# Substitutions in a minibinder against a DUF2384 domain-containing protein

The target is a DUF2384 domain-containing protein from Pseudomonadota.

Target sequence: MAQAQVAHSYAVVSGFVDSLQEPRTPYISPSRLSKALGVKVANLAELTGVHRNTLRNPSSERLQGRMREMIKAISAVAELTGDLQKAIYWYRNEPIADYGHRTAAELVADGEIEAVLAYIRDLENGARG

Starting binder: MSVKEVLIEILKIIIRLKIKGGKMTKDDDEIKRAAWRIYILDSENAEEAKAVLEAFQEAAEKQ

Modelled complex:
């Protein structure tokens, strides 16, 4: 039973991460990420905290780094829950009281990925309501 | 397979492609996907994984 849950969560996270690669490149695809999140590509500028002009260079280090941060946060929650859609919903919509009721997405856009990951580790270690 | 083992296997694939001139196999693709997951998810080894993936892309493009 525990082994089956670990295998399921691994499959969910691996499938998500695999789907986001621009084929034959070491880059995250903005169009694939936006589709997975249910947003338009233009909305990634807000979610990543980059200027819209940066989206014209999908391989830019700033954009790629922020997208990687987004994926790490979503994947961490998806691993805890075994449910990618619930993780995406949480990432975009759940206010985090400790951070002024900002969502994980807002924190990542502000450059606060480490705060988000620390919060997720705290959820993993304690069953908080 | 451990993170270090995946990265070593990718380097072996790169060398094979550059020296012997071959096609990507199904097993090679699986190892490349594992390196991709390391790049995205692993905090400690992400930089090495990205460098290896970049080297892989260059080797594969010349074939």

Every structure and outcome here comes from computation, and none from a measurement of binding.

## The binder's second helix and the residues after it

The first variant combines W36->Q, D42->E and Q57->E. In the starting design, W36 on the second helix lies against target V17, Q21, P26, Y27 and I28 and hydrogen-bonds to the V17 backbone. The backbone of loop residue D42 bonds to target R68, and Q57 on the third helix touches target P26.

The variant scores far below the start, which remains the template, the best design so far. No reliable placement on the target emerges. Losing the broad tryptophan ring is a plausible cause, though the substitutions cannot be separated.

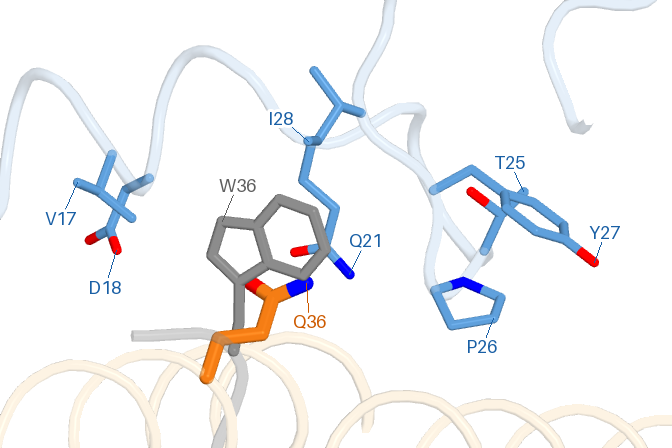
W36->Q laid onto the earlier pose near target V17, Q21 and P26, with the old side chain gray, the new one orange and target residues blue. In every panel, a dashed line is a polar contact in that particular model; the text goes by what most predictions agree on, which may be fewer bonds.

Next come L41->V and S43->E. Binder L41 rests against target V13 and V17, while S43 hydrogen-bonds to target K72. Predicted binding is far weaker. V41 only grazes target V17, K72 and S75, and binder R37 loses its hydrogen bond to target Y10. E43 forms a salt bridge with K72 but approaches the negatively charged target E114. Either the shorter reach of valine or charge repulsion could contribute.

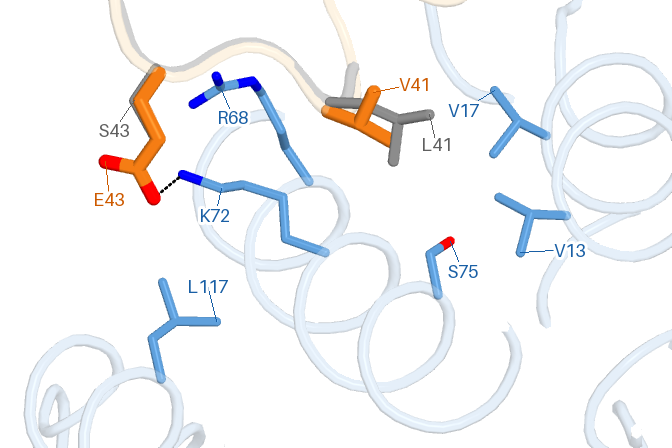
L41->V and S43->E, with target V13, V17, K72 and S75.

S43->D also replaces the serine bonded to target K72, and comes with A60->Q, at a third-helix site without lasting target contact. The pair ranks higher and becomes the template. D43 forms salt bridges with target R68 and K72, although E114 is nearby and binder D42 loses its backbone bond to R68. A short acidic side chain between these positive groups probably explains the gain, but Q60, still out of contact, may contribute.

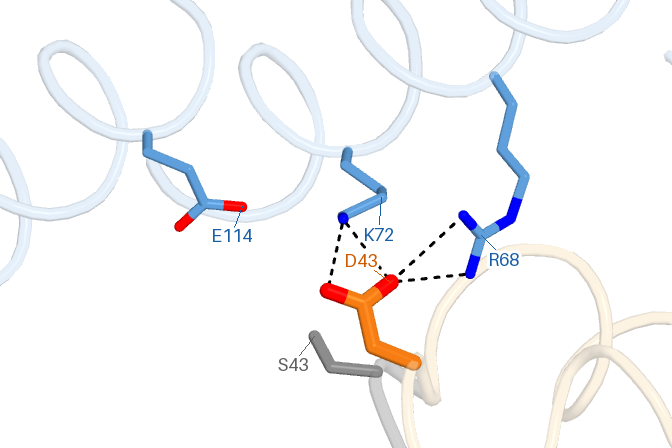
S43->D, with target R68, K72 and E114.

## The surface around target V17

W36->F and R37->K are made together with K50->F. Binder W36 covers the patch around target V17. R37 touches target S14, hydrogen-bonds to Y10 and forms a salt bridge with D18, while K50 on the third helix brushes target P26 and Y27.

The combination is computed to be highly unfavorable. K37 keeps the salt bridge and F50 settles against P26 and Y27, but F36 reaches neither of those loop residues, and binder E54 loses contact with P26. Phenylalanine also lacks the ring NH that bonds to the V17 backbone, which makes position 36 a likely suspect.

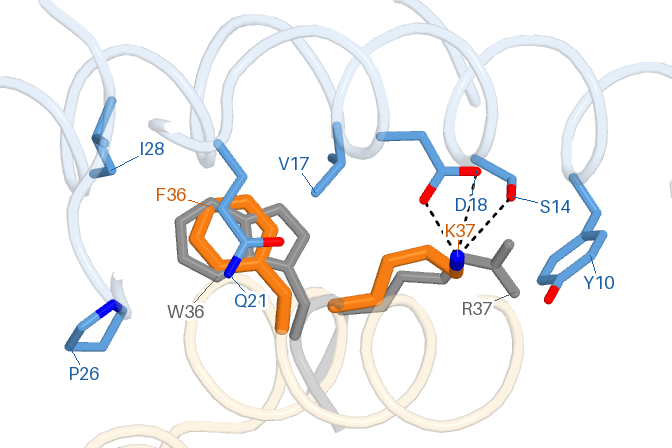
W36->F and R37->K, with target S14, V17, D18 and Q21.

Another variant carries I40->M, L41->A and D43->H. Binder I40 nestles among target V17, I28 and I71, with its backbone bonded to R68. L41 touches V17, and D43 pairs with target R68 and K72.

This design ranks far lower. M40 keeps the hydrophobic contacts without the backbone bond, A41 leaves V17, and H43 finds no regular partner. Binder D42 gains a salt bridge to R68, apparently too little to offset the combined losses.

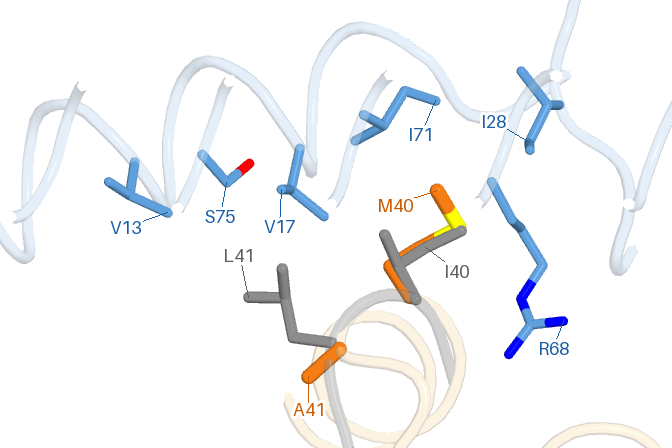
I40->M and L41->A, with target V17, I28, R68 and I71.

W36->Y, R37->T and L53->I replace the tryptophan over target V17, the arginine paired with target D18, and a third-helix leucine touching target P26. Together they are predicted to be severely damaging. The binder shifts, bringing its V3 against target S9 and Y10. Y36 bonds to the backbone of P26 and Y27 instead of V17, T37 has no salt bridge, and I53 loses contact. The tyrosine hydroxyl may favor a different seating, though its effect is not isolated.

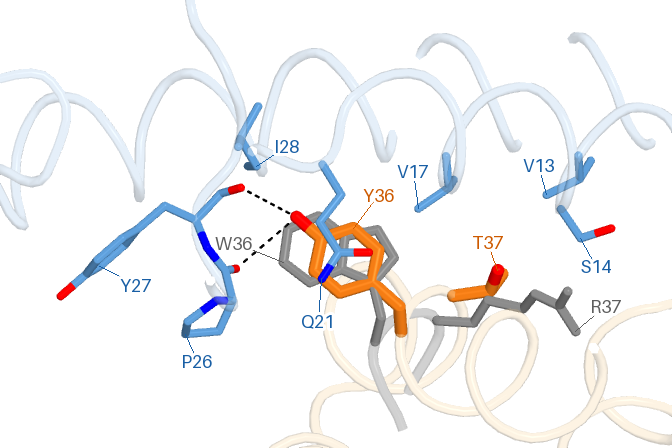
W36->Y and R37->T, with target S14, V17, P26 and Y27.

## A binder loop and the face of the second helix

M24->F alters a binder loop residue that has no sustained contact with the target. The variant scores below the template. F24 makes no such contact either, so the interface does not explain the decline.

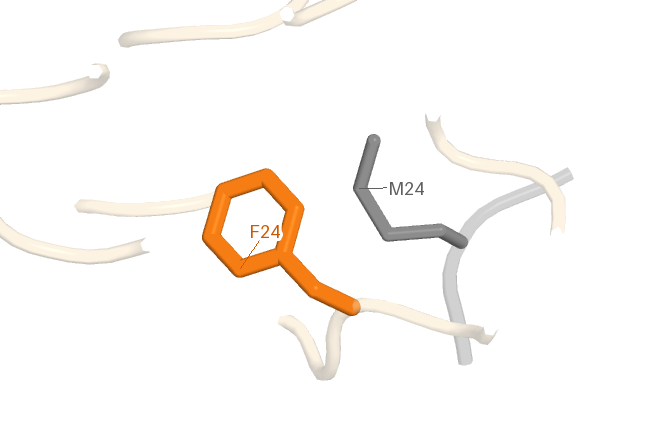
M24->F, with the old binder laid onto the new pose and no target residue near enough to draw.

R37->K now appears with K32->I. Binder K32, on the second helix, has no regular partner, whereas R37 meets target Y10, S14 and D18. The pair is predicted to be tolerated, with no clear gain, and the template stays. K37 retains the D18 salt bridge without the Y10 bond, I32 skims target Q21, and binder F56 gains contact with target R24. Lysine seems an adequate stand-in for arginine here.

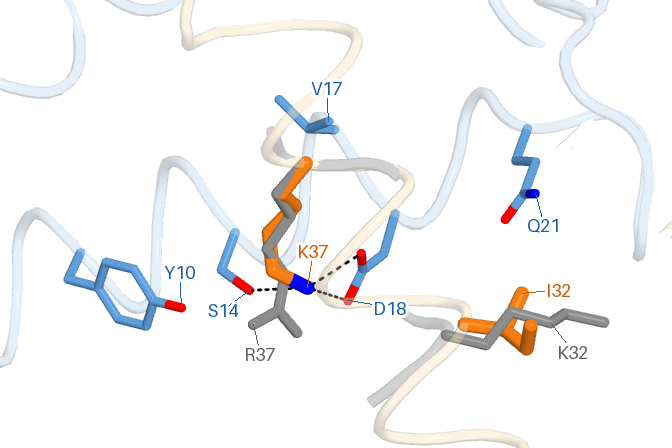
R37->K and K32->I, with target Y10, S14, D18 and Q21.

W36->F is then made alone, replacing the ring that spans target V17, Q21 and P26 through I28. Predicted binding is much weaker. F36 still touches V17, Q21 and I28, but P26, Y27 and the backbone hydrogen bond are lost, as is the bond from binder R37 to target Y10. Aromatic character alone is evidently insufficient, and this substitution could account for the earlier drop in which it took part.

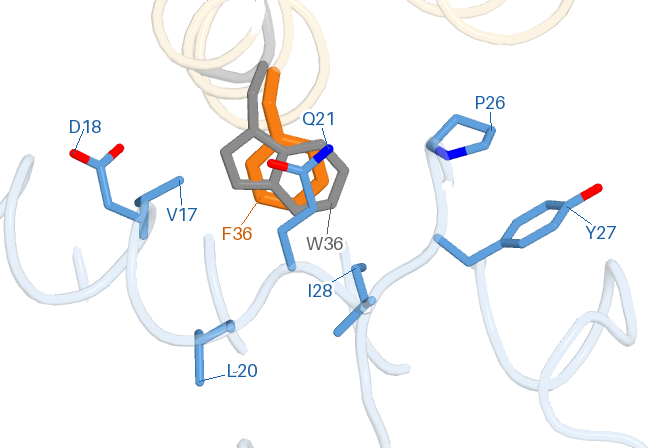
W36->F, with target V17, Q21, P26, Y27 and I28.

## The third helix and its neighbors

E48->K, V52->L and F56->L all fall on the binder's third helix, at positions without persistent target contact. The variant scores above the template and replaces it. The new side chains also stay clear of the target, so contacts do not explain the gain. A change in the binder's own packing or surface charge is possible.

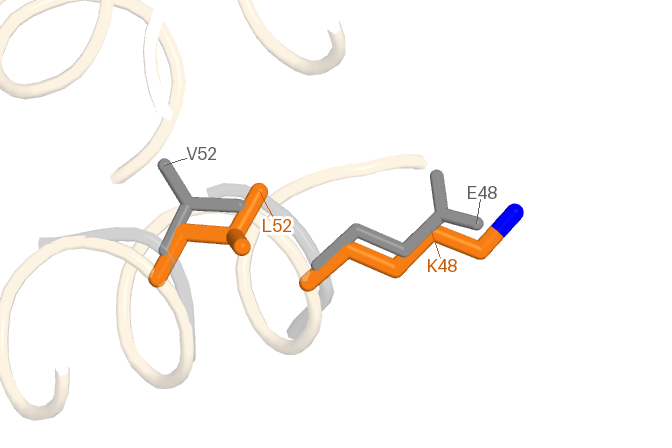
E48->K and V52->L, with no target residue close enough to show.

Y39->V, I40->V and L53->V follow. Binder Y39 leans on target R68, and the backbones of both Y39 and I40 hydrogen-bond to it. The I40 side chain meets target V17, I28 and I71, while L53 now only brushes target P26.

The variant ranks about level with the template and is not kept. Both backbone bonds survive, although V39 no longer leans on R68 and V40 misses I28. V53 sits against P26, and binder D42 regains its backbone bond to R68. Bonds made by the main chain need no particular side chain, which may explain the tolerance.

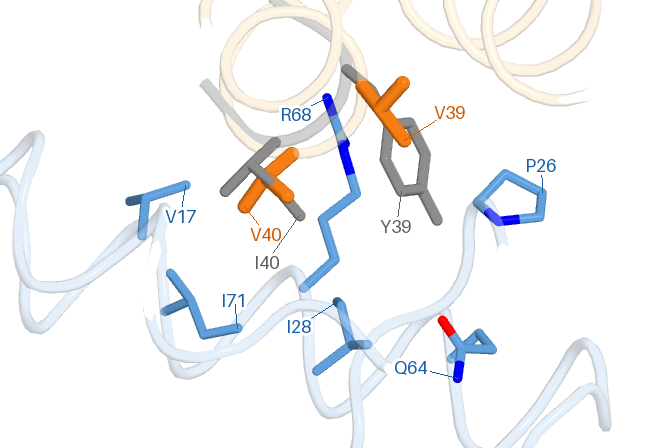
I40->V and Y39->V, with target V17, I28, R68 and I71.

R37->Q and E54->V remove the arginine that pairs with target D18 and a glutamate lying against target P26. Predicted binding is essentially unchanged, and the template stands. Q37 gives up D18 and Y10 but bonds to the target S14 backbone and touches V17, while V54 maintains the P26 contact. The salt bridge appears dispensable when other contacts take its place.

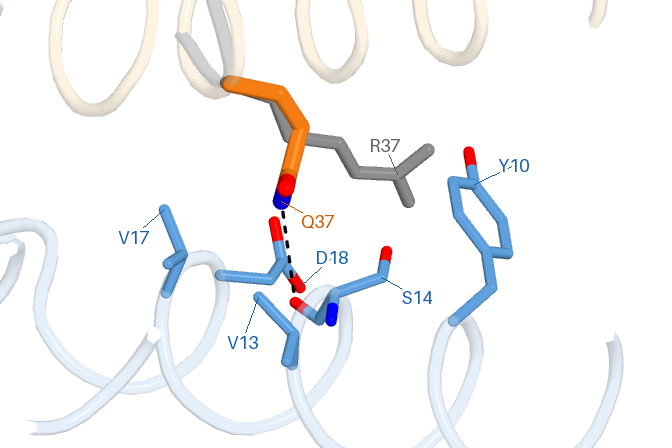
R37->Q, with target Y10, S14, V17 and D18.

The next variant joins D43->E, K50->E and E54->A. In the template, D43 bridges target R68 and K72, K50 touches target Y27, and E54 touches target P26. The set is computed to be strongly unfavorable, and no dependable pose is available to show why. Glutamate at 43 has now appeared in two poor variants, so its extra length may fit badly, but both include other substitutions.

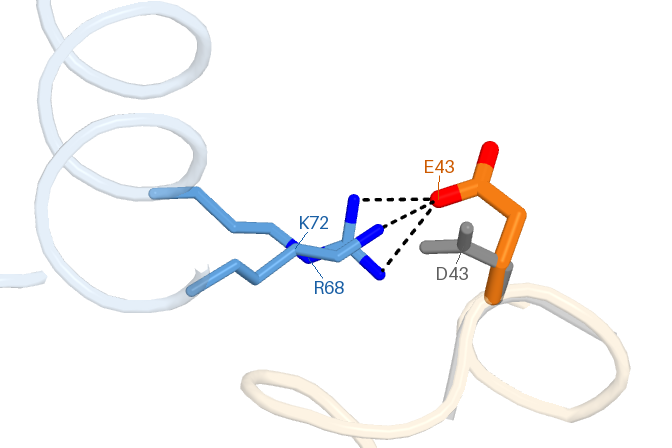
D43->E, with target R68 and K72.

## Along the target loop from Q21 to I28

W36->S, R37->Y and Q57->V alter the tryptophan lying along this loop, the arginine beside target D18, and a glutamine that now bonds to the target R24 backbone. The design scores far below the template. Its position on the target is too uncertain to assign contacts. Serine could cover little of the surface that tryptophan does, a likely cause in view of the earlier variants at 36.

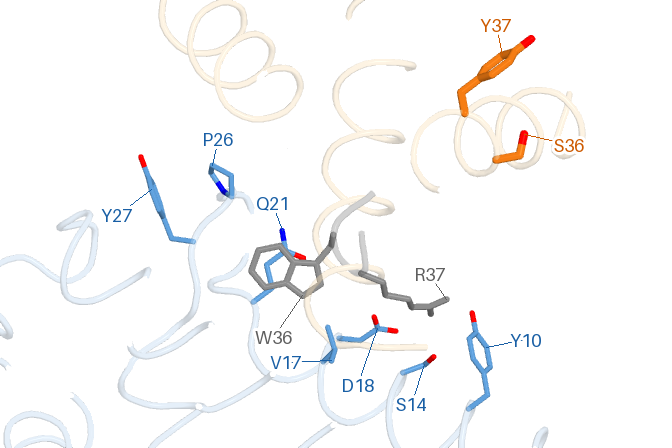
W36->S and R37->Y laid onto the earlier pose, with target Y10, V17, D18 and P26.

W36->F is made alone again, on the current template, where W36 has its familiar contacts with target V17 and the loop. Once more it ranks far lower. F36 touches target V17, L20, Q21 and I28 but loses P26, Y27 and the backbone bond. Added contacts from binder R33, R37 and L53 do not compensate, suggesting that the site favors tryptophan's particular combination of size and hydrogen-bond geometry.

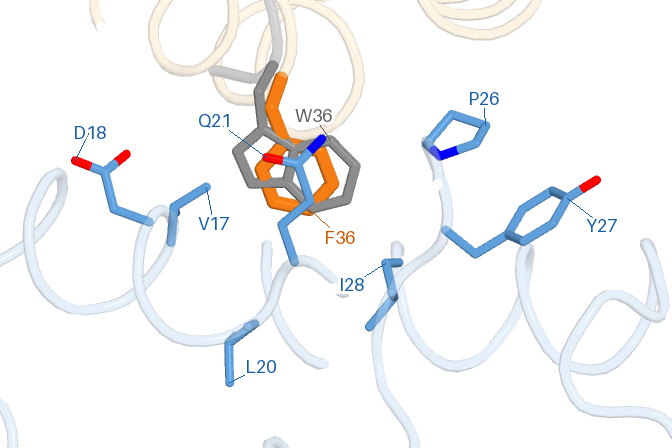
W36->F, with target V17, L20, Q21, P26 and Y27.

Q57->A removes the binder amide bonded to the target R24 backbone. The substitution is predicted to be tolerated, without improving on the template, and is not retained. A57 makes only glancing contact with target R24 and P26, while binder R33 comes against target D18. The lost hydrogen bond probably adds little, perhaps because water can satisfy the same groups.

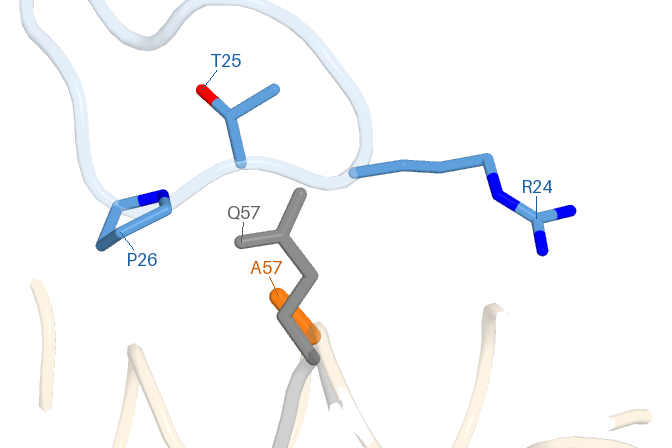
Q57->A, with target R24, T25 and P26.

K32->Q replaces a second-helix lysine that lightly brushes target Q21 and R24 in this template. Predicted binding is stronger, and the variant becomes the template. Q32 hydrogen-bonds to Q21, while binder Q57 trades its R24 bond for contact with target P26. An amide can both donate and accept hydrogen bonds, which plausibly suits Q21. The isoleucine tried here earlier can do neither with its side chain.

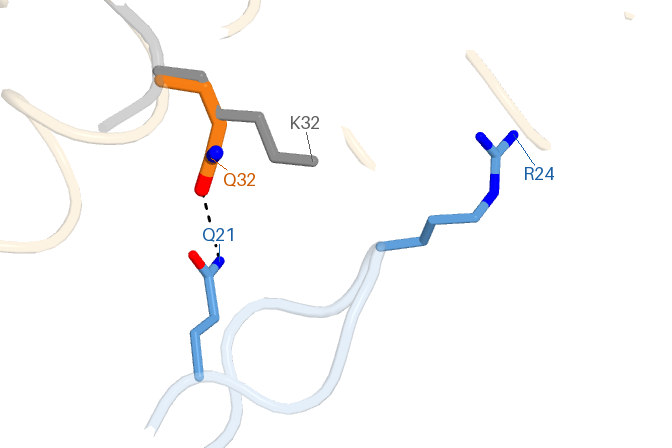
K32->Q, with target Q21 and R24.

## The binder's first helix

K20->E reverses a charge on the first helix, at a site with no lasting target contact. The variant scores about the same as the template and is not adopted. E20 likewise finds no partner, so this charge probably matters little to the interface.

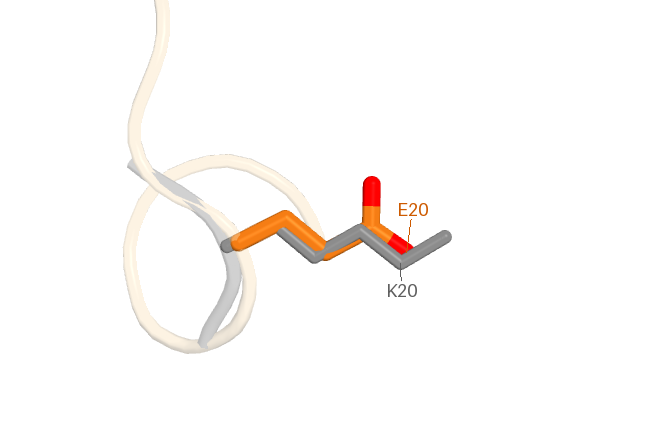
K20->E, with no target residue within drawing range.

## What the target asks of a binder

The best design overall carries K32->Q, S43->D, E48->K, V52->L, F56->L and A60->Q. It ranks far higher than the start, and its interface is predicted with confidence.

Final binder: MSVKEVLIEILKIIIRLKIKGGKMTKDDDEIQRAAWRIYILDDENAEKAKALLEALQEAQEKQ

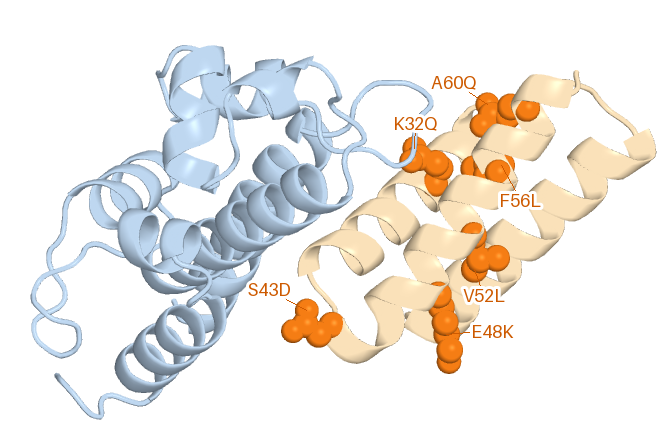
The whole final complex, with the target pale blue, the binder pale orange and side chains that differ from the start as orange spheres.

Above all, the predictions favor tryptophan at binder position 36, covering target V17 and the neighboring loop while bonding to the V17 backbone. Hydrophobic side chains at 40 and 41 extend this patch. Valine is tolerated at 40 in the combination tried, whereas both variants that shorten L41 fare badly, each alongside other substitutions.

Around this center, the predictions favor glutamine at binder 32, facing target Q21, and probably aspartate at 43, between target R68 and K72. The backbone at binder 39 and 40 also holds R68. Position 37 accepts arginine, lysine or glutamine, and 39, 54 and 57 can take smaller side chains.

The clearest thing to avoid is replacing W36, even with another aromatic residue. Glutamate or histidine at 43 is also suspect, though neither is tested alone. Positions outside the interface deserve attention too: the predictions disfavor phenylalanine at binder 24 and favor K48, L52 and L56 as a group, for reasons the contacts do not reveal.